# A minibinder against a fructose-specific PTS protein

The target, from the fructose-specific IIA/IIC component of the *Granulicatella balaenopterae* phosphotransferase system (PTS), had this sequence: MINQQLIFIDIDAHTKEEVFEYIAKVAVNNGIVNQTSIIIEGLHYRESLSTTGMIDGFAIPHAEVADLKESVVIIIKLKEEIDWESLDGEKIKFIVAMLVDKDSKNKEHLTTLSTIAKILMKQENRDLLHKANNQEEIYTIFEKLL

The starting design was a 79-residue minibinder: NEEERLEILVELAKALFEMIVEEAQAENPDDSDLLEDLKDAFEAKIDRIKDDAEDIDDLEDYAEDAFDEYIDEILDIIQ

Predicted structure:
């Protein structure tokens, strides 16, 4: 479920809102959805329930979205860390965003989210992802662990 | 300090599992009460794992096993 072409590094976003805008732009540019507004609204809605900023610089923003052509994972490593009201109070640099097709009836996205959660629970994996310097390295880390 | 690191990992595990339960509940509203009960059971399991773990590595391994177990239970409930 991880697409190497949806992994972005050294991204120049400075707020959570800018990251949401970037996620939505990527989704439109890749033909996943027709307009950014439904992505941005979905991400803000989910974030309003509780933070998706986890620990050690990782966040997992996610949303169920209508009219999504497919469920997708978008990975973003920022140039500089940003504030996200995370569980451990640290700033976020690594984003694993998940957009879920609201009308999907398969449960593959639950398995994918579970796998991502297990990866991020282990410090060894978080350290590997923080050290990664390119798209291929990040893709390989997730592919080996999926 | 070690105790703080254990507590943070517990909070992470609970937050991650809650995210998965919320996703399952959104797609399966008829199962929402059962999924909520499963979330409560997972949280109790993680608290017991924290009490039994000797260090962070043990907690990580036991939590991974609990994730696998409870994800299977989610999938059984919604199918």
């Amino acid at each position: 479920m991880i697409n190497q072409q949806l992994i972005f590094i050294d991204i120049d976003a400075h707020t959570k809102e800018e990251v949401f805008e970037y996620i939505a732009k990527v989704a439109v540019n890749n033909g996943i959805v027709n307009q950014t507004s439904i992505i941005i609204e979905g991400l803000h809605y989910r974030e309003s329930l509780s933070t998706t900023g986890m620990i050690d610089g990782f966040a997992i923003p996610h949303a169920e979205v209508a009219d999504l052509k497919e469920s997708v994972v978008i990975i973003i490593k920022l140039k500089e860390e940003i504030d996200w009201e995370s569980l451990d109070g640290e700033k976020i640099k690594f984003i694993v965003a998940m957009l879920v097709d609201k009308d999907s009836k398969n449960k593959e996205h639950l398995t994918t989210l579970s796998t991502i959660a297990k990866i991020l629970m282990k410090q060894e994996n978080r350290d590997l992802l923080h050290k990664a310097n390119n798209q291929e390295e990040i893709y390989t880390i997730f592919e080996k662990l999926l | 300090n070690e105790e703080e690191r254990l507590e943070i990992l517990v909070e992470l595990a609970k937050a991650l599992f809650e995210m998965i339960v919320e996703e399952a509940q959104a797609e399966n509203p008829d199962d929402s009460d059962l999924l909520e009960d499963l979330k409560d059971a997972f949280e109790a399991k993680i608290d017991r794992i924290k009490d039994d773990a000797e260090d962070i590595d043990d907690l990580e391994d036991y939590a991974e096993d609990a994730f696998d177990e409870y994800i299977d239970e989610i999938l059984d409930i919604i199918q």

The binder met the target with helices 1 and 3. On helix 1, L12, L16, M19 and I20 covered a largely nonpolar target surface that included M54, I55, L113, A117 and M121. Helix 3 ran past the target's K107, S114, K118 and K122, with the binder's F67 between its acidic residues and its hydrophobic tail. Both chains had an E64, so its owner is specified throughout.

None of these binders was made or tested, and all structures and binding effects are computed predictions. Each mutant was built from, and compared with, the best binder so far, called the working design. Mutations were always in the binder, and the residues they are said to touch are the target's.

## The lysine-facing side of helix 3

The first mutant combined E60→L and L75→A. E60 had rested against K122 and hydrogen-bonded to the backbone of Q123, while L75 lay against K107. The predicted effect was an impairment. L60 only grazed M121, A75 had no lasting partner, and the binder's D61 lost its salt bridge to K122. Loosening both ends of the helix could explain the result, though their shares could not be separated.

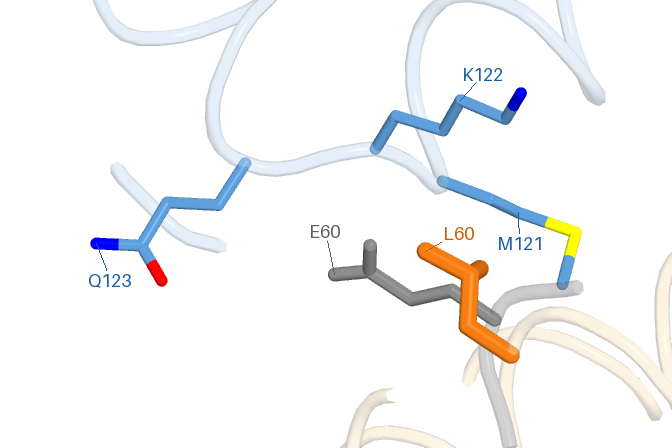
E60→L beside M121, K122 and Q123, with the old side chain gray, the new one orange and target residues blue, as in all close-ups. Dashes in these pictures mark polar contacts in a single prediction; the text counts only contacts that most of the models share.

E11→D and D68→E changed the length of two acids. E11 had touched L87, and D68 had leaned on K118 and formed a salt bridge with it. In the model, this pair left affinity about unchanged. D11 hardly reached L87, while E68 kept the bridge. A flexible lysine can probably accommodate either acid.

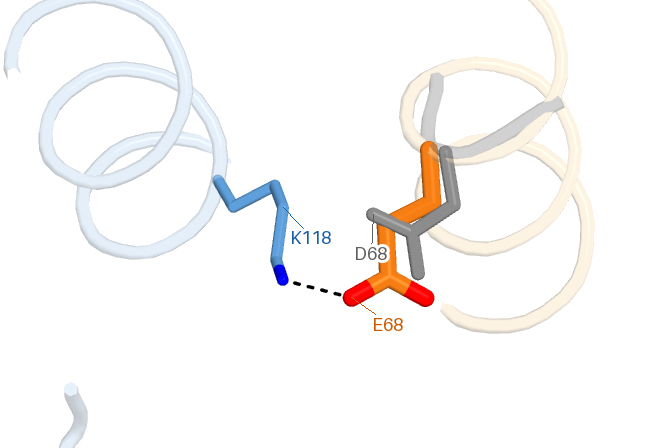
D68→E beside the target's K118.

## The H109 patch and the K122 loop

Next came E23→I with E60→T. E23 had touched V100, H109 and L110, and sat against the like-charged E64 of the target; E60 had held K122 and Q123. What these mutations did to predicted binding was leave it much as it was. I23 lay against V100 and L110 without the charge conflict, while T60 only brushed M121 and K122. A gain at one site may have offset a loss at the other.

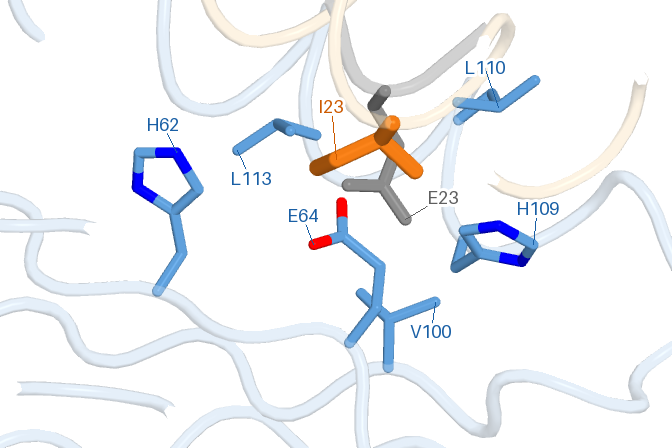
E23→I among the target's H62, E64, V100, H109, L110 and L113.

E22→M removed an acid that had bridged to R46, and E60→K reversed the charge beside K122. The calculation pointed to an impairment. M22 found no regular partner, K60 just skimmed Q123, and the binder's D61 and E64 both lost their bridges to K122. Taking acids away from basic target residues, and adding a lysine nearby, plausibly spoiled the charge match.

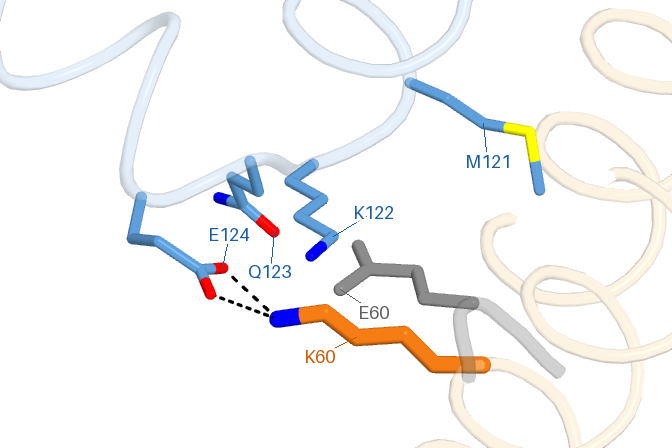
E60→K near the target's M121, K122, Q123 and E124.

E23→H and E60→L again replaced the glutamates facing the H109 patch and the K122 loop. Here the modelled affinity fell. H23 touched V100 and L113, but L60 lost touch with the target, and the bridges from the binder's D61 to K122 and D68 to K118 disappeared. Both mutants containing L60 had fared worse, which cast suspicion on it without isolating it.

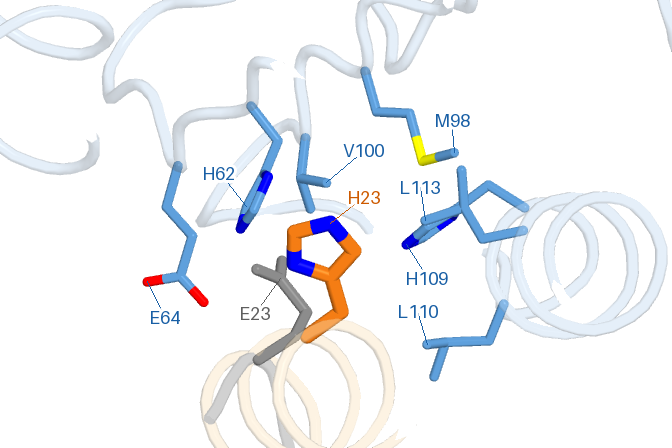
E23→H among the target's H62, E64, M98, V100, H109, L110 and L113.

E60→F was paired with F67→H. E60 had engaged K122 and Q123, and F67 had covered A117, K118 and M121. Predicted binding stayed about the same. F60 settled against M121 and K122, while H67 kept K118 and M121 and hydrogen-bonded to S114. The binder's D61 and E64 lost their K122 bridges, so those were evidently not indispensable; the new contacts may have compensated.

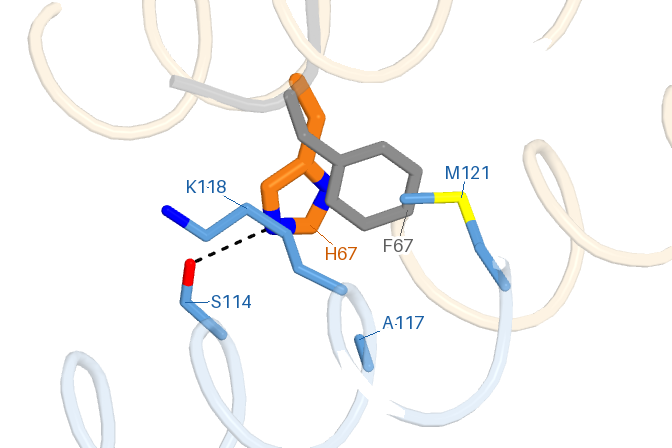
F67→H against the target's S114, A117, K118 and M121.

## The flanks of the two helices

A24→V and A26→Y enlarged two helix 1 alanines that had scarcely reached L110 and the target's E64, respectively. The prediction was a wash. V24 met L110, and Y26 lay against Y45 and hydrogen-bonded to it. However, the pose shifted, and the binder's I8, E11 and L12 lost contact with I55, L87 and M54, respectively. The additions seem to have traded one set of contacts for another.

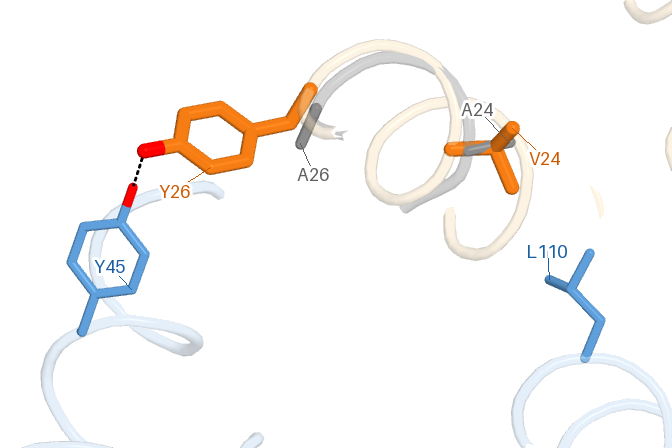
A26→Y and A24→V near the target's Y45 and L110, with the old binder laid onto the new pose.

On helix 3, D61→W replaced a salt-bridge partner of K122, and L75→D replaced the leucine against K107. The pair lowered the computed affinity. W61 made no persistent contact, and D75 only grazed K107. An acid beside a lysine can look attractive, but the leucine had probably been using the lysine's hydrocarbon stem, which a short carboxylate covers poorly.

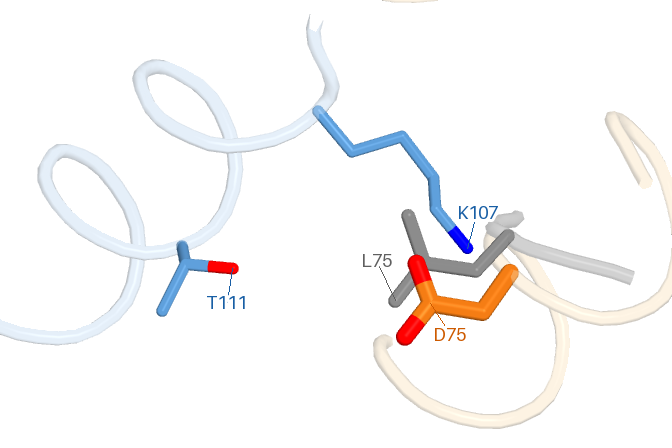
L75→D near the target's K107 and T111.

F67→Y and I71→Q altered the middle of that helix, where F67 had covered A117, K118 and M121 and I71 had touched S114. Their predicted effect was to weaken binding. Y67 kept the old partners and added S114, and Q71 still touched S114, so the contacts did not explain the decline. Partly burying polar groups without hydrogen-bond partners was one possible cost.

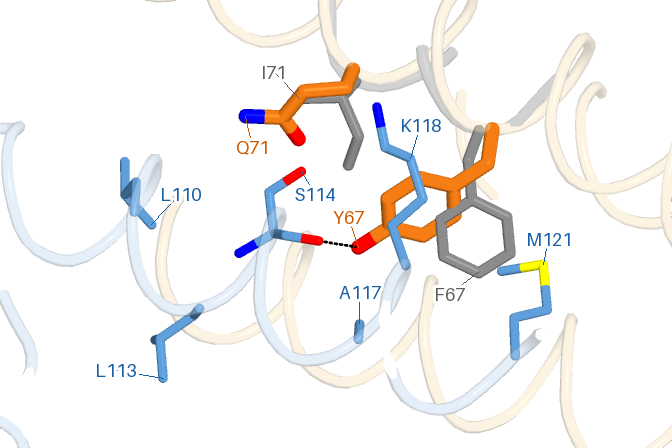
F67→Y and I71→Q facing the target's L110, L113, S114, A117, K118 and M121.

## Helix 1 around H62 and H109

E23→M and E64→V replaced two binder glutamates. E23 had sat beside the target's E64, V100, H109 and L110, while the binder's E64 had lain against K118 and bridged to K122. The prediction was an improvement, and this mutant became the working design. M23 touched H109, L110 and the target's E64 without repulsion, and V64 lay against K118, M121 and K122. Relieving the charge conflict and adding nonpolar contact probably outweighed the lost bridge, although neither mutation was tried alone.

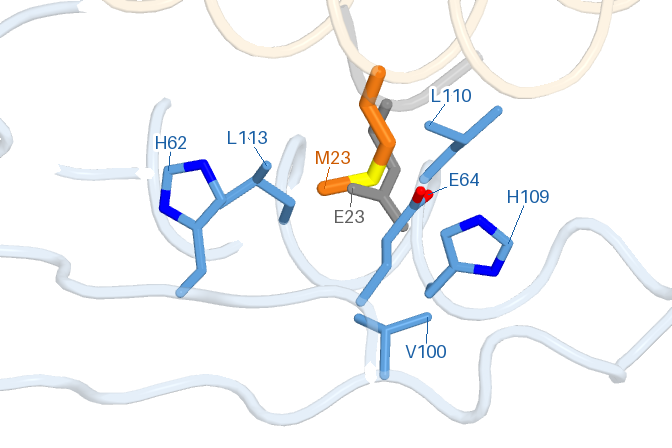
E23→M among the target's H62, E64, V100, H109, L110 and L113.

On that background came I8→L and E27→K. I8 had touched I55 and D88; E27 had hydrogen-bonded to H109 while lying against the target's acidic E64. Modelled affinity held about level. L8 kept only D88, and K27 stayed against H109 and hydrogen-bonded to the backbone of D101, K102 and S104. Such bonds at an exposed edge may gain little over bonds to water, and the binder's M23 also lost L110.

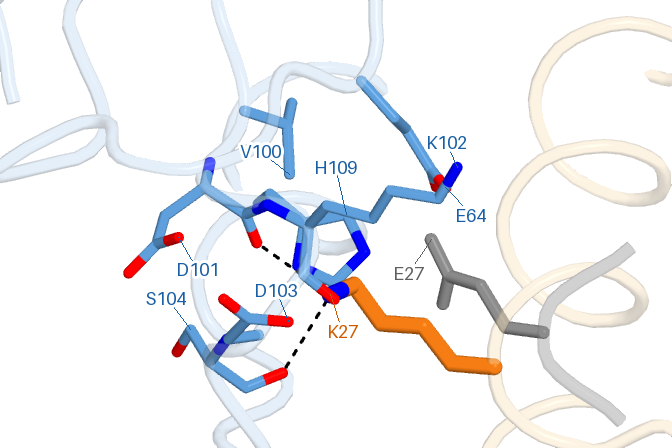
E27→K near the target's E64, V100, D101, K102, D103, S104 and H109.

M19→A and M23→Q removed two methionines. M19 had spread over T52, M54, I60 and H62, and M23 had touched H109, L110 and the target's E64. What this did to expected binding was weaken it. A19 hardly reached I60 and H62, and Q23 shifted to V100 and L113. The likely costs were a gap at position 19 and a polar amide among nonpolar neighbours.

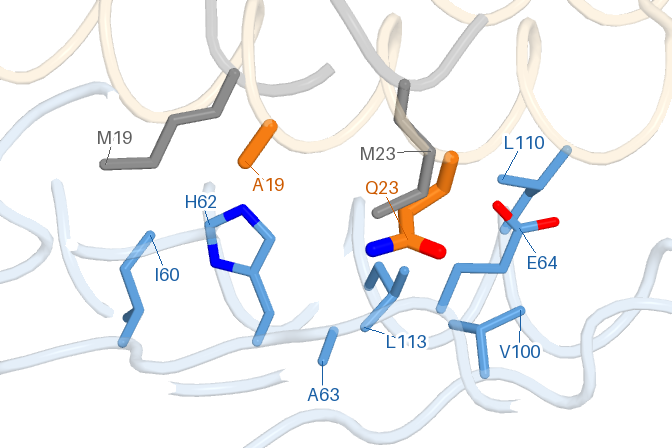
M23→Q and M19→A near the target's I60, H62, A63, E64, V100, L110 and L113.

E11→D and E27→D shortened the acid touching L87 and the acid bonded to H109. The modelled result was a wash. D11 only brushed I55, and D27 lost H109 while remaining near the target's E64. The hydrogen bond to H109 therefore appeared to be worth little.

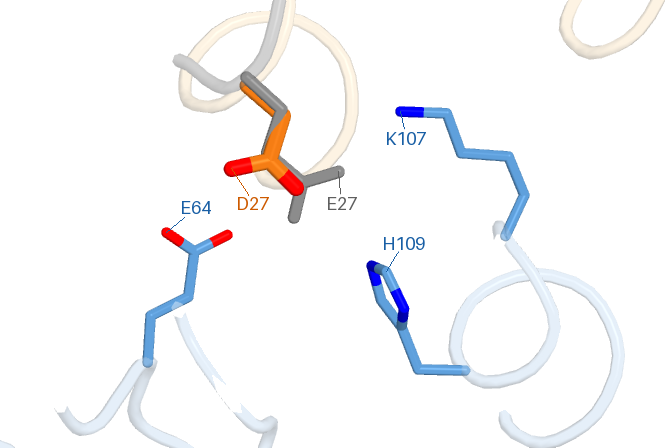
E27→D near the target's E64, K107 and H109.

E11→S trimmed the side chain beside L87, and A24→K lengthened one that had just grazed L110. This combination lowered predicted affinity. S11 hardly met L87, while K24 lay against L110 and hydrogen-bonded to H109. Meanwhile, the binder's M19 lost T52, I20 lost S114 and M23 lost H109. Valine had been tolerated at position 24, so the longer, charged lysine may have unsettled its neighbours, though S11 could have contributed.

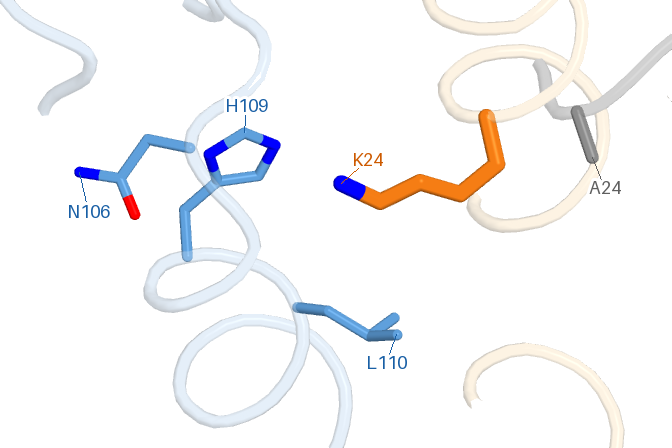
A24→K beside the target's N106, H109 and L110.

## The rim, from K118 to L87

D68→W replaced the acid bridging to K118, and L75→E replaced the leucine against K107. Together they weakened computed binding. W68 still leaned on K118 but could not pair with its charge, and E75 merely brushed T111. Every replacement of L75 had now lost the firm K107 contact and accompanied a decline, suggesting that leucine suited this spot, though another mutation was always present.

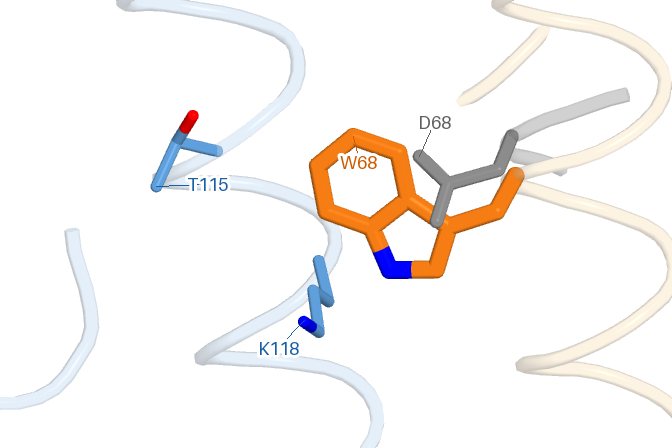
D68→W beside the target's T115 and K118.

E11→D and A15→S both faced L87, which E11 had touched and A15 had only skimmed. The prediction was little change. Both new side chains made only glancing contact with L87. This edge of the site seemed indifferent to small polar changes.

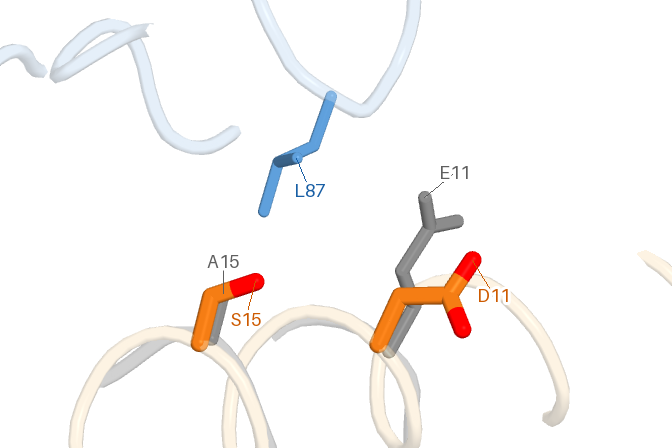
A15→S and E11→D beside the target's L87.

## The K105 loop and its surroundings

E27→I replaced the acid between H109 and the target's E64, while D61→E lengthened the one bridging to K122. Expected affinity stayed about where it was. I27 reached K105, but E61 no longer engaged the target. In the shifted pose, the binder's R5 gained a bridge to D56 while approaching the like-charged R126, and L16 lost M54. Gains and losses may have cancelled.

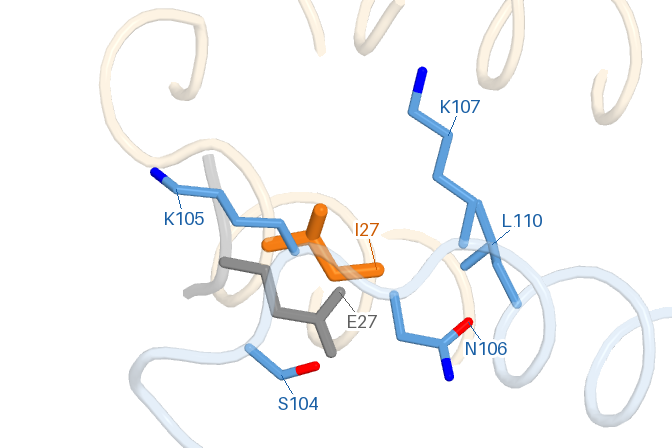
E27→I near the target's S104, K105, N106, K107 and L110, with the old binder laid onto the new pose.

M23→S shrank the side chain touching H109, L110 and the target's E64, and D68→E lengthened the partner of K118. The predicted effect was weaker binding. S23 hydrogen-bonded to H109 and the target's E64, and E68 kept its bridge. Since D68→E had been tolerated earlier, serine was the likelier cause: its hydrogen bonds apparently could not replace methionine's nonpolar bulk.

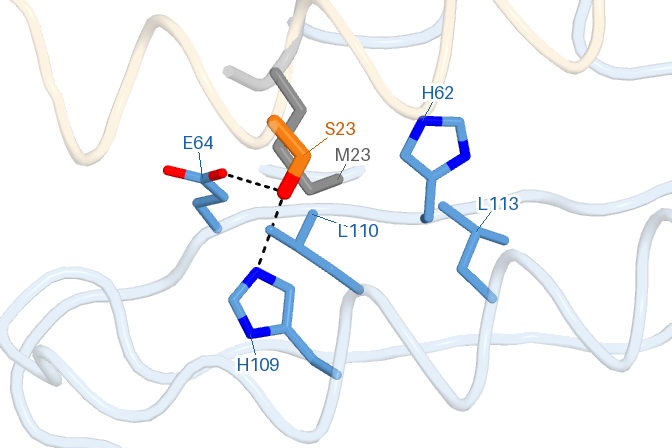
M23→S among the target's H62, E64, H109, L110 and L113.

E27→F came with A63→S. E27 had been bonded to H109 beside the target's E64, and A63 had only grazed M121. The calculation indicated an improvement, and this mutant became the working design. F27 spread across K105, N106, K107 and H109, whereas S63 still hardly touched M121. The binder's R5 again bridged to D56, as it had with I27. Lysine and isoleucine had also removed the charge conflict, with no net gain, so the ring's broad contact was the more plausible explanation, although a contribution from S63 could not be excluded.

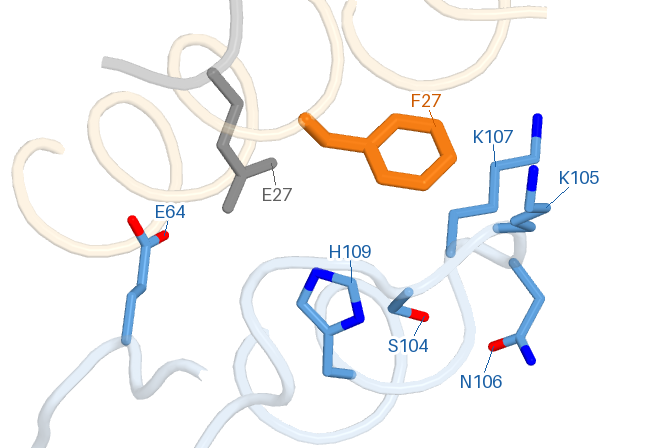
E27→F near the target's E64, S104, K105, N106, K107 and H109.

## The whole interface

The best design carried E23→M, E27→F, A63→S and E64→V. It was predicted to bind far better than the starting design, with a confidently modelled interface.

Its sequence was: NEEERLEILVELAKALFEMIVEMAQAFNPDDSDLLEDLKDAFEAKIDRIKDDAEDIDDLEDYSVDAFDEYIDEILDIIQ

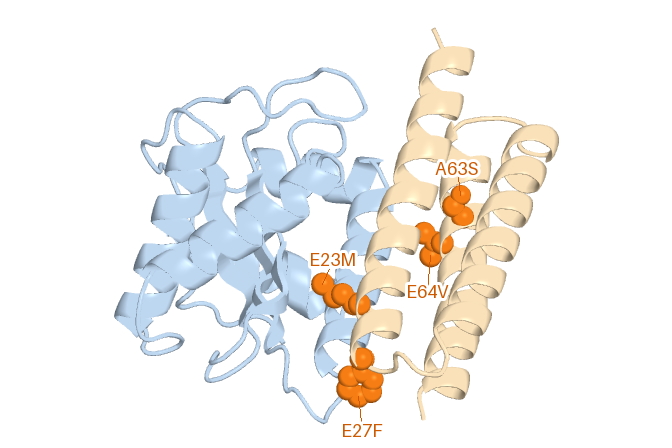
The final complex, with the target pale blue, the binder pale orange and side chains that differ from the start as orange spheres.

The predictions favored a long nonpolar face on helix 1. The binder's L12, L16, M19 and I20 covered the target surface around M54, L113, A117 and M121, although of these only M19 was ever varied. Methionine at position 23 extended that face, finally resting on the target's H62, M98, V100 and L113, and an aromatic ring at position 27 covered H109 and the K105 loop. Acids at those two positions met the target's E64, and polar replacements brought no predicted gain even when they formed hydrogen bonds.

On helix 3, the predictions favored serving both the stems and the charges of the target's lysines. Binder V64 and F67 lay against K118, I71 touched S114, and L75 covered K107. Acids at positions 60, 61 and 68 met K122 and K118, much as the binder's E22 met R46, though not every salt bridge was essential. Position 11 tolerated a shorter acid. Because mutations came in pairs, the warnings remain inferences: the modelled losses argued against shrinking M19, making positions 23 or 71 polar, placing lysine at 24 or 60 or leucine at 60, replacing L75 with a small or acidic residue, and trading a salt-bridging acid for tryptophan.